The nanobody covers a surface of an Actinomycetes Nudix hydrolase domain-containing protein where an exposed strand runs beside a short helical stretch. The strand offers backbone hydrogen bonds and a mix of aliphatic and arginine side chains, while the helix presents proline, tryptophans and an aspartate. Every structure and outcome here comes from computational prediction, not from an assay.

Target sequence: MPDVVAAVLLAGDRVALFKRSRLVTGDAGRWHCVTGYLPAGADPLDHARVELVEETGLGGDDVVLARRGDRLVRLCPRGATWQVFPFLFRTARDALELNWEHDEYRWVRPADIDELDIVPWLWDVLSAVGRPGLLLDGA

Starting nanobody: QVQLQESGGGLVQPGGSLRLSCAASGTFVNLDNMGWYRQAPGKERELVASIYDDGMEIYAESVEGRFTISRDNVKNTLYLQMNSLKPEDTAMYYCRDYDSGSWGQGTQVTVSS

In silico complex, binder last:
């Protein structure tokens, strides 16, 4: 079971969500943040930046790391575990260049995320990178 | 509408155990995508654990190996088994139904000697 990086993009008061394409395995058509499998031995932050370039076109000068979230531990029904390494990045650029993995993107205020058909564990990622005024509080 | 009610909180000594329950009721109730959160005084609400329709469980690093989320779809009840409790686990604990966005009212857990 490969570990995963998750990168949340923030521009002003909005987060970028991406509609997963019909060509991907799992949760097709649902909205999520940038994610990717972490290669063995790779640094999670370095790989999160690779996934951002590949999936949004934003490079090192376009984004600023705002937060490293505490890792999350995923336990599959058959007992296998893997980790999610969540990150929050800020950008001033709201025009993104999507690859084949996503059909579209939207910049949404956190309060409006409930209106989208999201990948359910996006909530865990958002909580892990959360801070007052920047991120979601569902209550 | 889904309504959630937590129970099982209380005062416990460090190293002790508690089991929290979250009873779900209402229209079209299911426990497909559920989570436990907690909020300590003066802090933001934070994720503790989630369970999803495919059976996957997600745990915050701080509780991994000590807490276990589970559900009983016959009783429409979500559980959180909390073992090896520490003072830093002291918080109001809330369950959440991700599909409806609903929250429970919370149950207090206090870990103190």
């Amino acid at each position: 079971m490969p570990d995963v990086v998750a990168a949340v993009l923030l521009a002003g008061d909005r987060v970028a969500l991406f509609k997963r394409s019909r060509l991907v395995t799992g949760d097709a058509g649902r909205w999520h943040c940038v994610t990717g499998y972490l290669p063995a031995g790779a640094d999670p932050l370095d790989h999160a930046r690779v996934e951002l370039v590949e999936e949004t076109g934003l490079g090192g000068d376009d984004v600023v790391l705002a937060r490293r979230g505490d890792r999350l531990v995923r336990l599959c029904p058959r007992g296998a575990t893997w980790q999610v390494f969540p990150f929050l990045f800020r950008t001033a650029r709201d025009a993104l260049e999507l690859n084949w993995e996503h059909d579209e993107y939207r910049w949404v205020r956190p309060a409006d995320i409930d209106e989208l058909d999201i990948v359910p564990w996006l909530w865990d990622v958002l909580s892990a990178v959360g801070r007052p005024g920047l991120l979601l509080d569902g209550a | 509408q889904v309504q959630l009610q937590e129970s099982g909180g209380g005062l416990v000594q460090p190293g002790g155990s508690l089991r929290l329950s979250c009873a779900a009721s209402g229209t079209f109730v299911n426990l497909d995508n559920m989570g436990w959160y907690r909020q300590a005084p003066g802090k933001e609400r934070e994720l503790v654990a989630s369970i999803y329709d495919d059976g996957m469980e997600i745990y915050a690093e701080s509780v991994e190996g000590r807490f276990t989320i589970s559900r009983d779809n016959v009783k429409n009840t979500l559980y959180l088994q909390m073992n090896s409790l520490k003072p830093e686990d002291t918080a109001m604990y809330y369950c959440r139904d991700y599909d409806s966005g609903s929250w429970g009212q919370g149950t207090q857990v206090t870990v103190s000697s």

Residues are numbered sequentially along each chain, not by an antibody scheme. At the start, binder E57 and Y59 in CDR2 pair backbone to backbone with target L75 and V73, and framework E61 continues the pairing at target R71, with which it also forms a salt bridge. Binder I58 sits between strand and helix, against target L72, R74, W121 and D124. Binder S50 and Y52 hydrogen-bond to target D124, and CDR3 rests on target W123. Each step is compared with the working design, the best one so far.

The first step combines I58V in CDR2 with Y98N in CDR3, and predicted binding is about unchanged. The shorter valine still touches target R74 and D124 but no longer reaches L72 or W121, and asparagine only grazes target W123, where the tyrosine ring lay. The interface appears to tolerate this trimming, but neither mutation is kept.

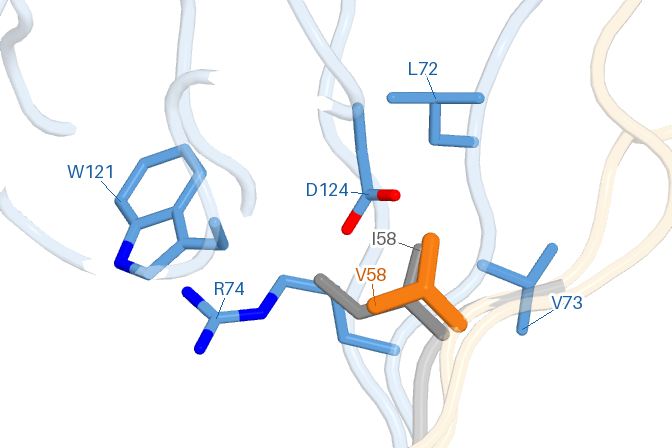
I58V beside target L72, V73, R74, W121 and D124, with the old side chain in gray, the new one in orange and target residues in blue. Throughout, dashed lines are the polar contacts of just the one model drawn; some don't hold up in repeat predictions, and the text doesn't count them.

With D53E in CDR2 and D99K in CDR3, the nanobody is predicted to bind more tightly. Neither position touches the target consistently before or after, so direct contacts do not explain the gain. Elsewhere, binder Y37 now packs against target S127 and hydrogen-bonds to it, which may reflect a small shift in pose. Both mutations enter the working design.

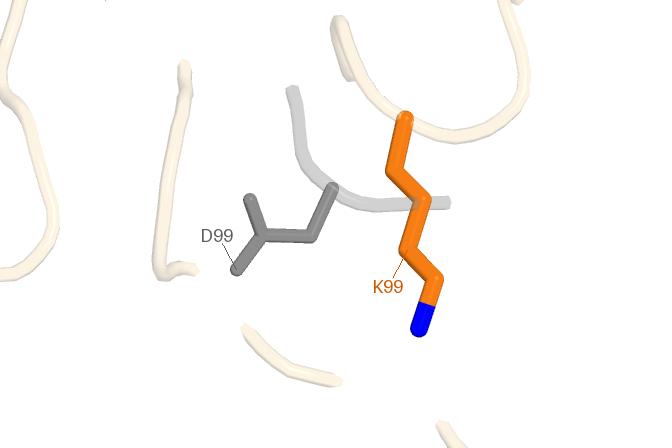
D99K, with no target residue near enough to be drawn.

Next come D54E and Y59W, both in CDR2, and the predicted effect is negative. Binder position 54 skims target P77 with either acid. Tryptophan keeps the backbone bond to target V73 but loses the tyrosine's packing on L75, and binder E61 loses its backbone bond to target R71. The larger ring may disturb the strand pairing, though the mutations are not tested separately. Both are dropped.

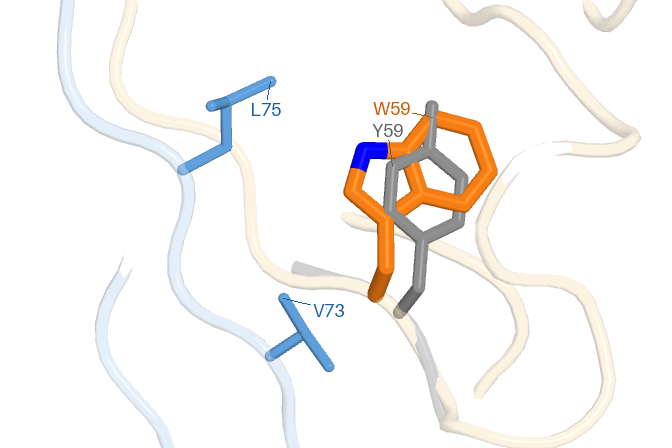
Y59W with target V73 and L75.

E57M alone gives a design predicted to bind much more weakly. The backbone bond to target L75 survives, and methionine adds packing against that leucine, as a hydrophobic side chain might. These contacts do not account for the drop, and the working design retains its glutamate.

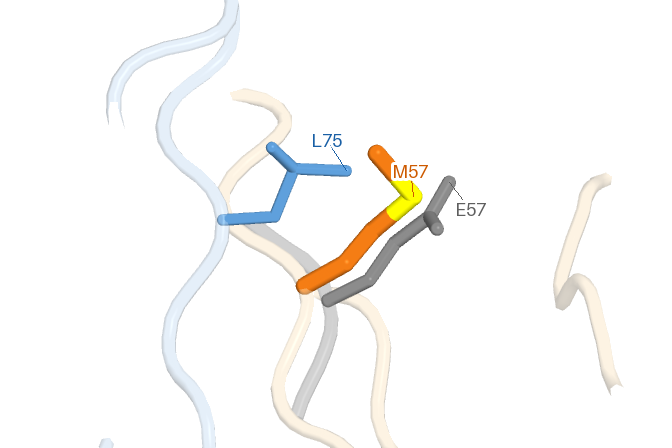
E57M next to target L75.

Pairing Y52F in CDR2 with G101D in CDR3 makes little difference to predicted binding. Without its hydroxyl, the ring at binder position 52 loses its hydrogen bonds to target D124 and the backbone of P120, but still packs on P120 and W121. The new aspartate lies near target D114, a like charge. The tyrosine's hydrogen bonds therefore seem dispensable, although neither mutation is carried forward.

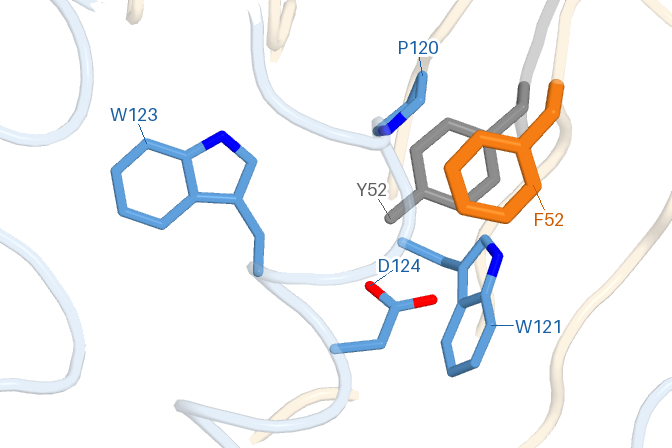
Y52F among target P120, W121, W123 and D124.

For I58N, the predicted effect is roughly neutral. Asparagine hydrogen-bonds to target R74 and D124, charged residues that isoleucine could only rest against, but it gives up the packing on L72 and W121. The polar gain may offset the hydrophobic loss. Isoleucine stays.

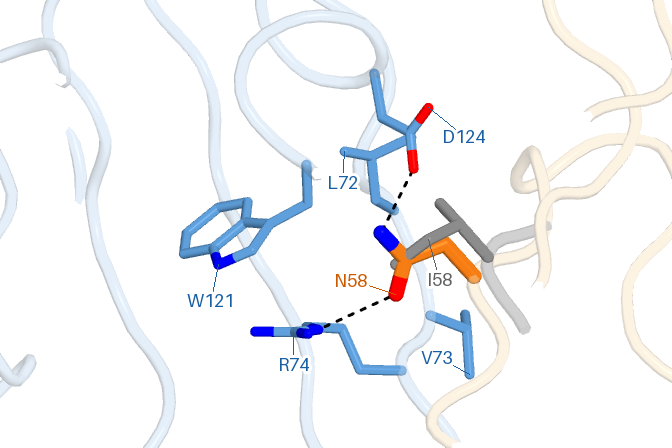
I58N with target L72, V73, R74, W121 and D124.

I58K, at the same position, is predicted to bind far more weakly. The complex cannot be modelled with confidence, so the lysine's contacts are unknown. A long, positively charged side chain plausibly fits poorly in a confined site beside target R74, even with D124 nearby. The mutation is discarded.

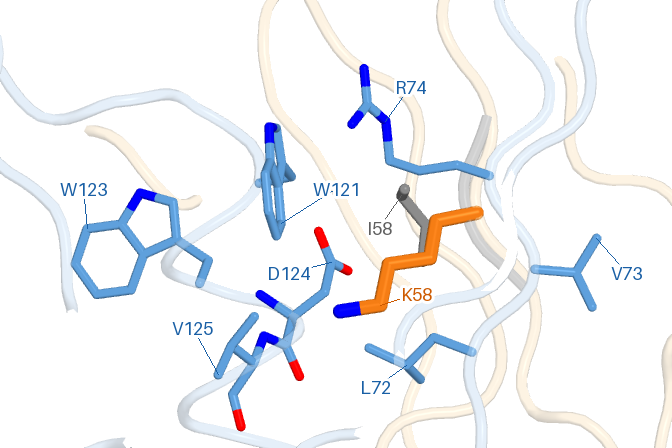
The I58K variant laid onto the earlier design's pose, near target L72, R74, W121 and D124.

The following step makes Y59F and K99R, with a strongly negative predicted effect. Phenylalanine preserves both the backbone bond to target V73 and the packing on L75, and arginine, like lysine, has no lasting contact with the target. Farther away, the hydrogen bond from binder Y37 to target S127 and a salt bridge from binder E44 to target R67 disappear. Local contacts offer no explanation for so large a loss, and neither mutation is retained.

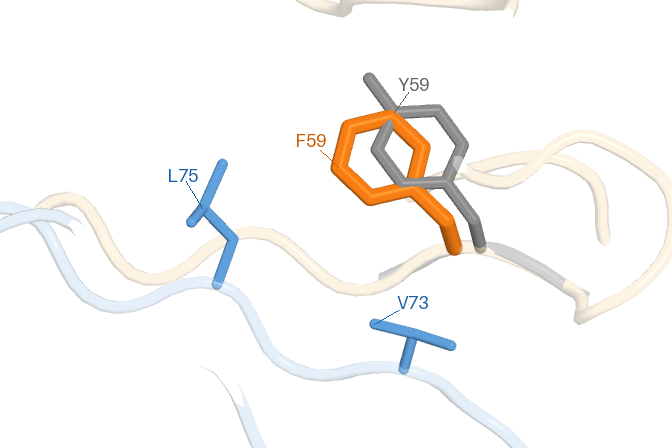
Y59F alongside target V73 and L75.

G55S in CDR2 leaves predicted binding about where it was. Serine, like glycine, only brushes target L75 and P77, so this position appears to lie at the rim of the interface. The working design is unchanged.

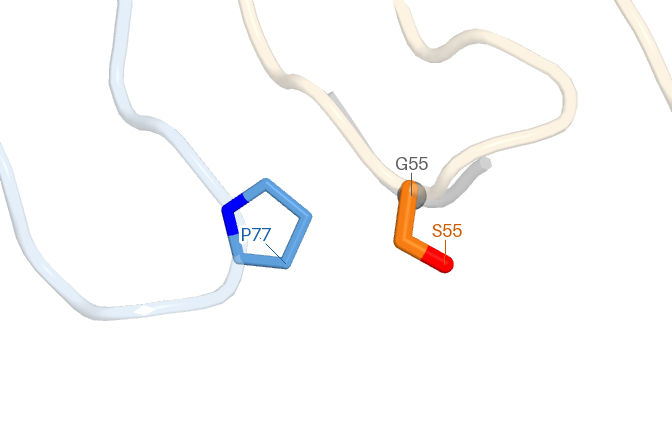
G55S near target P77.

When Y52L is made together with E57M, the design is predicted to bind more tightly. Leucine keeps the packing on target W121 while giving up the tyrosine's contacts with P120 and D124, and binder N33 in CDR1 now rests on P120. Methionine again holds the backbone bond to target L75 and packs on its side chain. Because E57M alone was strongly unfavorable, its effect seems to depend on its neighbors; perhaps a smaller residue at position 52 lets CDR2 settle differently. Y52L is not tested alone, so the credit belongs to the pair, and both are carried forward.

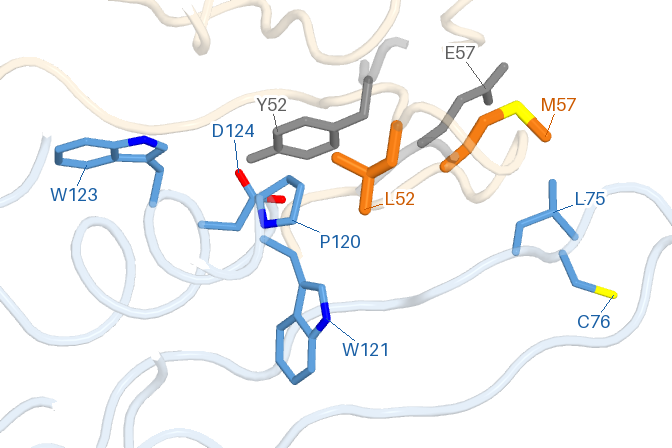
Y52L and E57M with target L75, C76, P120, W121, W123 and D124.

The step to M56L in CDR2 yields much weaker predicted binding. Methionine lies across target R74, L75, C76 and W82, whereas leucine touches only R74 and W82. A flexible, unbranched chain probably follows this patch better than a shorter, branched one. Methionine remains.

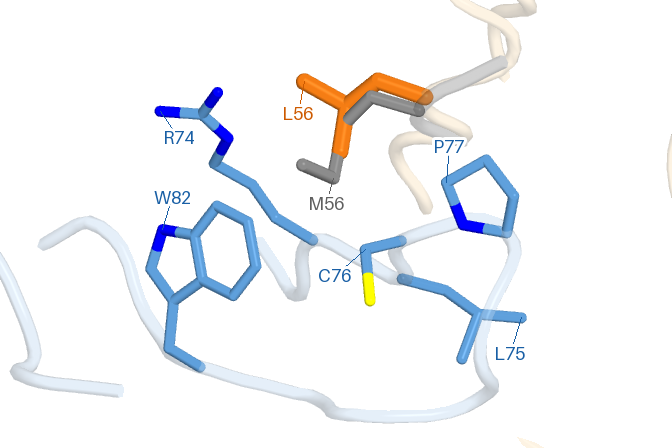
M56L against target R74, L75, C76, P77 and W82.

For I58L with Y98S, the predicted effect is sharply negative, and no reliable pose emerges. In the working design, binder I58 fills the site between strand and helix, while Y98 packs on target W123 and hydrogen-bonds to D124. Leucine branches farther from the backbone and may fit poorly, and serine has no ring to offer W123. Either could be responsible, and both are set aside.

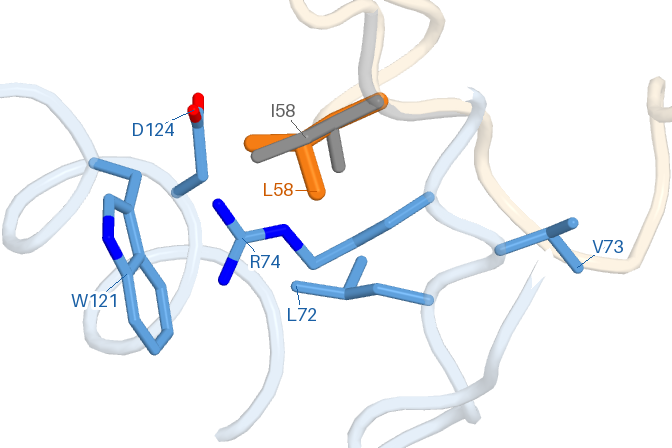
I58L with target L72, V73, R74, W121 and D124.

With I58T, the nanobody is predicted to bind more tightly. Threonine loses the contact with target W121 but still packs on L72, R74 and D124, and its hydroxyl adds hydrogen bonds to R74 and D124. It thus combines the polar contacts seen with asparagine and the L72 packing that asparagine lacked, which likely suits this partly charged, partly hydrophobic site. Binder L52 also reaches target P120. The mutation joins the working design.

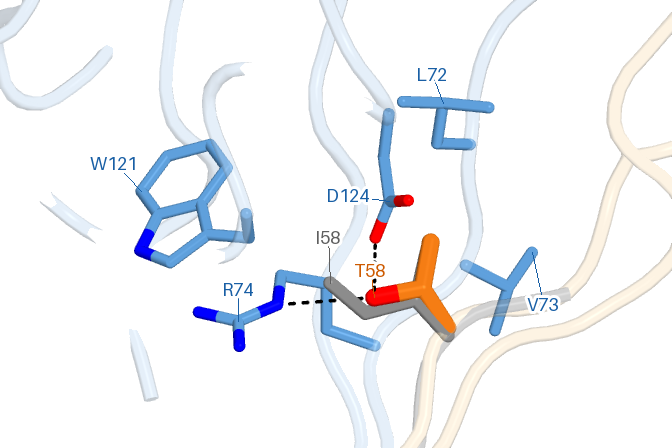
I58T amid target L72, V73, R74, W121 and D124.

G55N and Y59M together have little predicted effect. Asparagine packs on target P77, and methionine touches L75 while keeping the backbone bond to V73, but binder T58 no longer packs on target R74. The added contacts bring no net benefit, and neither mutation is adopted.

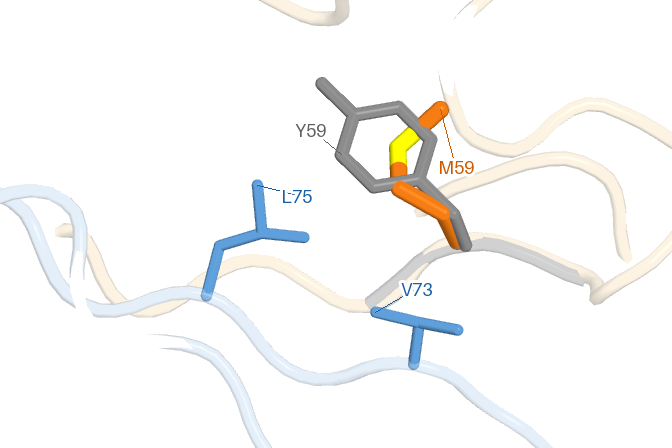
Y59M beside target V73 and L75.

M56F combined with T58V is predicted to bind more weakly. Phenylalanine keeps the methionine's contacts with target C76 and W82 and adds P77. Valine, close to threonine in shape, packs on the same target residues but cannot hydrogen-bond to R74 or D124. The missing hydroxyl is a plausible cause, though the rigid ring at position 56 may contribute. Both mutations are dropped.

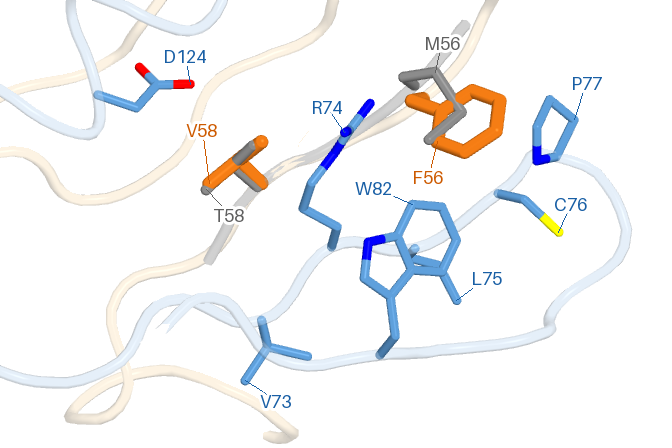
T58V and M56F with target V73, R74, L75, C76, P77, W82 and D124.

The best design overall carries Y52L, D53E, E57M, I58T and D99K. It is predicted to bind far more tightly than the starting nanobody, with a confidently modelled interface.

Final nanobody: QVQLQESGGGLVQPGGSLRLSCAASGTFVNLDNMGWYRQAPGKERELVASILEDGMMTYAESVEGRFTISRDNVKNTLYLQMNSLKPEDTAMYYCRDYKSGSWGQGTQVTVSS

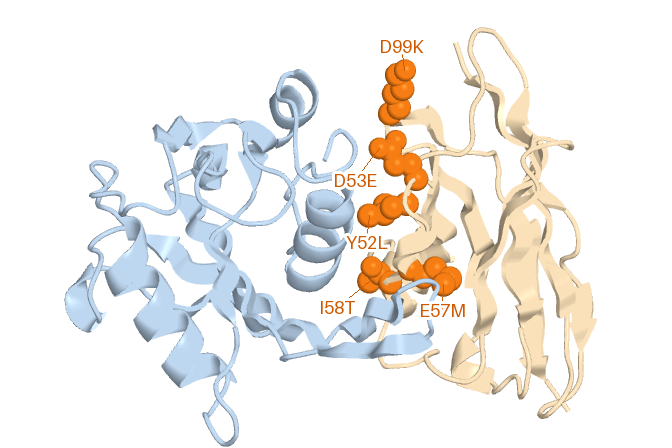
The final complex, with the target in pale blue, the binder in pale orange and side chains that differ from the start as orange spheres.

Against this target, the predictions favor a binder that pairs its backbone with target R71, V73 and L75, through binder positions 61, 59 and 57, while covering the adjacent helix. Position 58 does best with a small, branched, polar residue, threonine, which packs on target L72 and hydrogen-bonds to R74 and D124. Position 56 favors flexible methionine over target C76 and W82. Leucine at 52, against target P120 and W121, is favored together with methionine at 57, against L75. Binder S50 and Y98 supply further hydrogen bonds to target D124, Y98 also covers W123, and E61 pairs its charge with target R71. The predictions argue against lysine at 58, leucine at 56, and methionine at 57 while tyrosine remains at 52. Leucine at 58 and other aromatic residues at 56 or 59 also warrant caution, although each fares poorly only in the company of another mutation.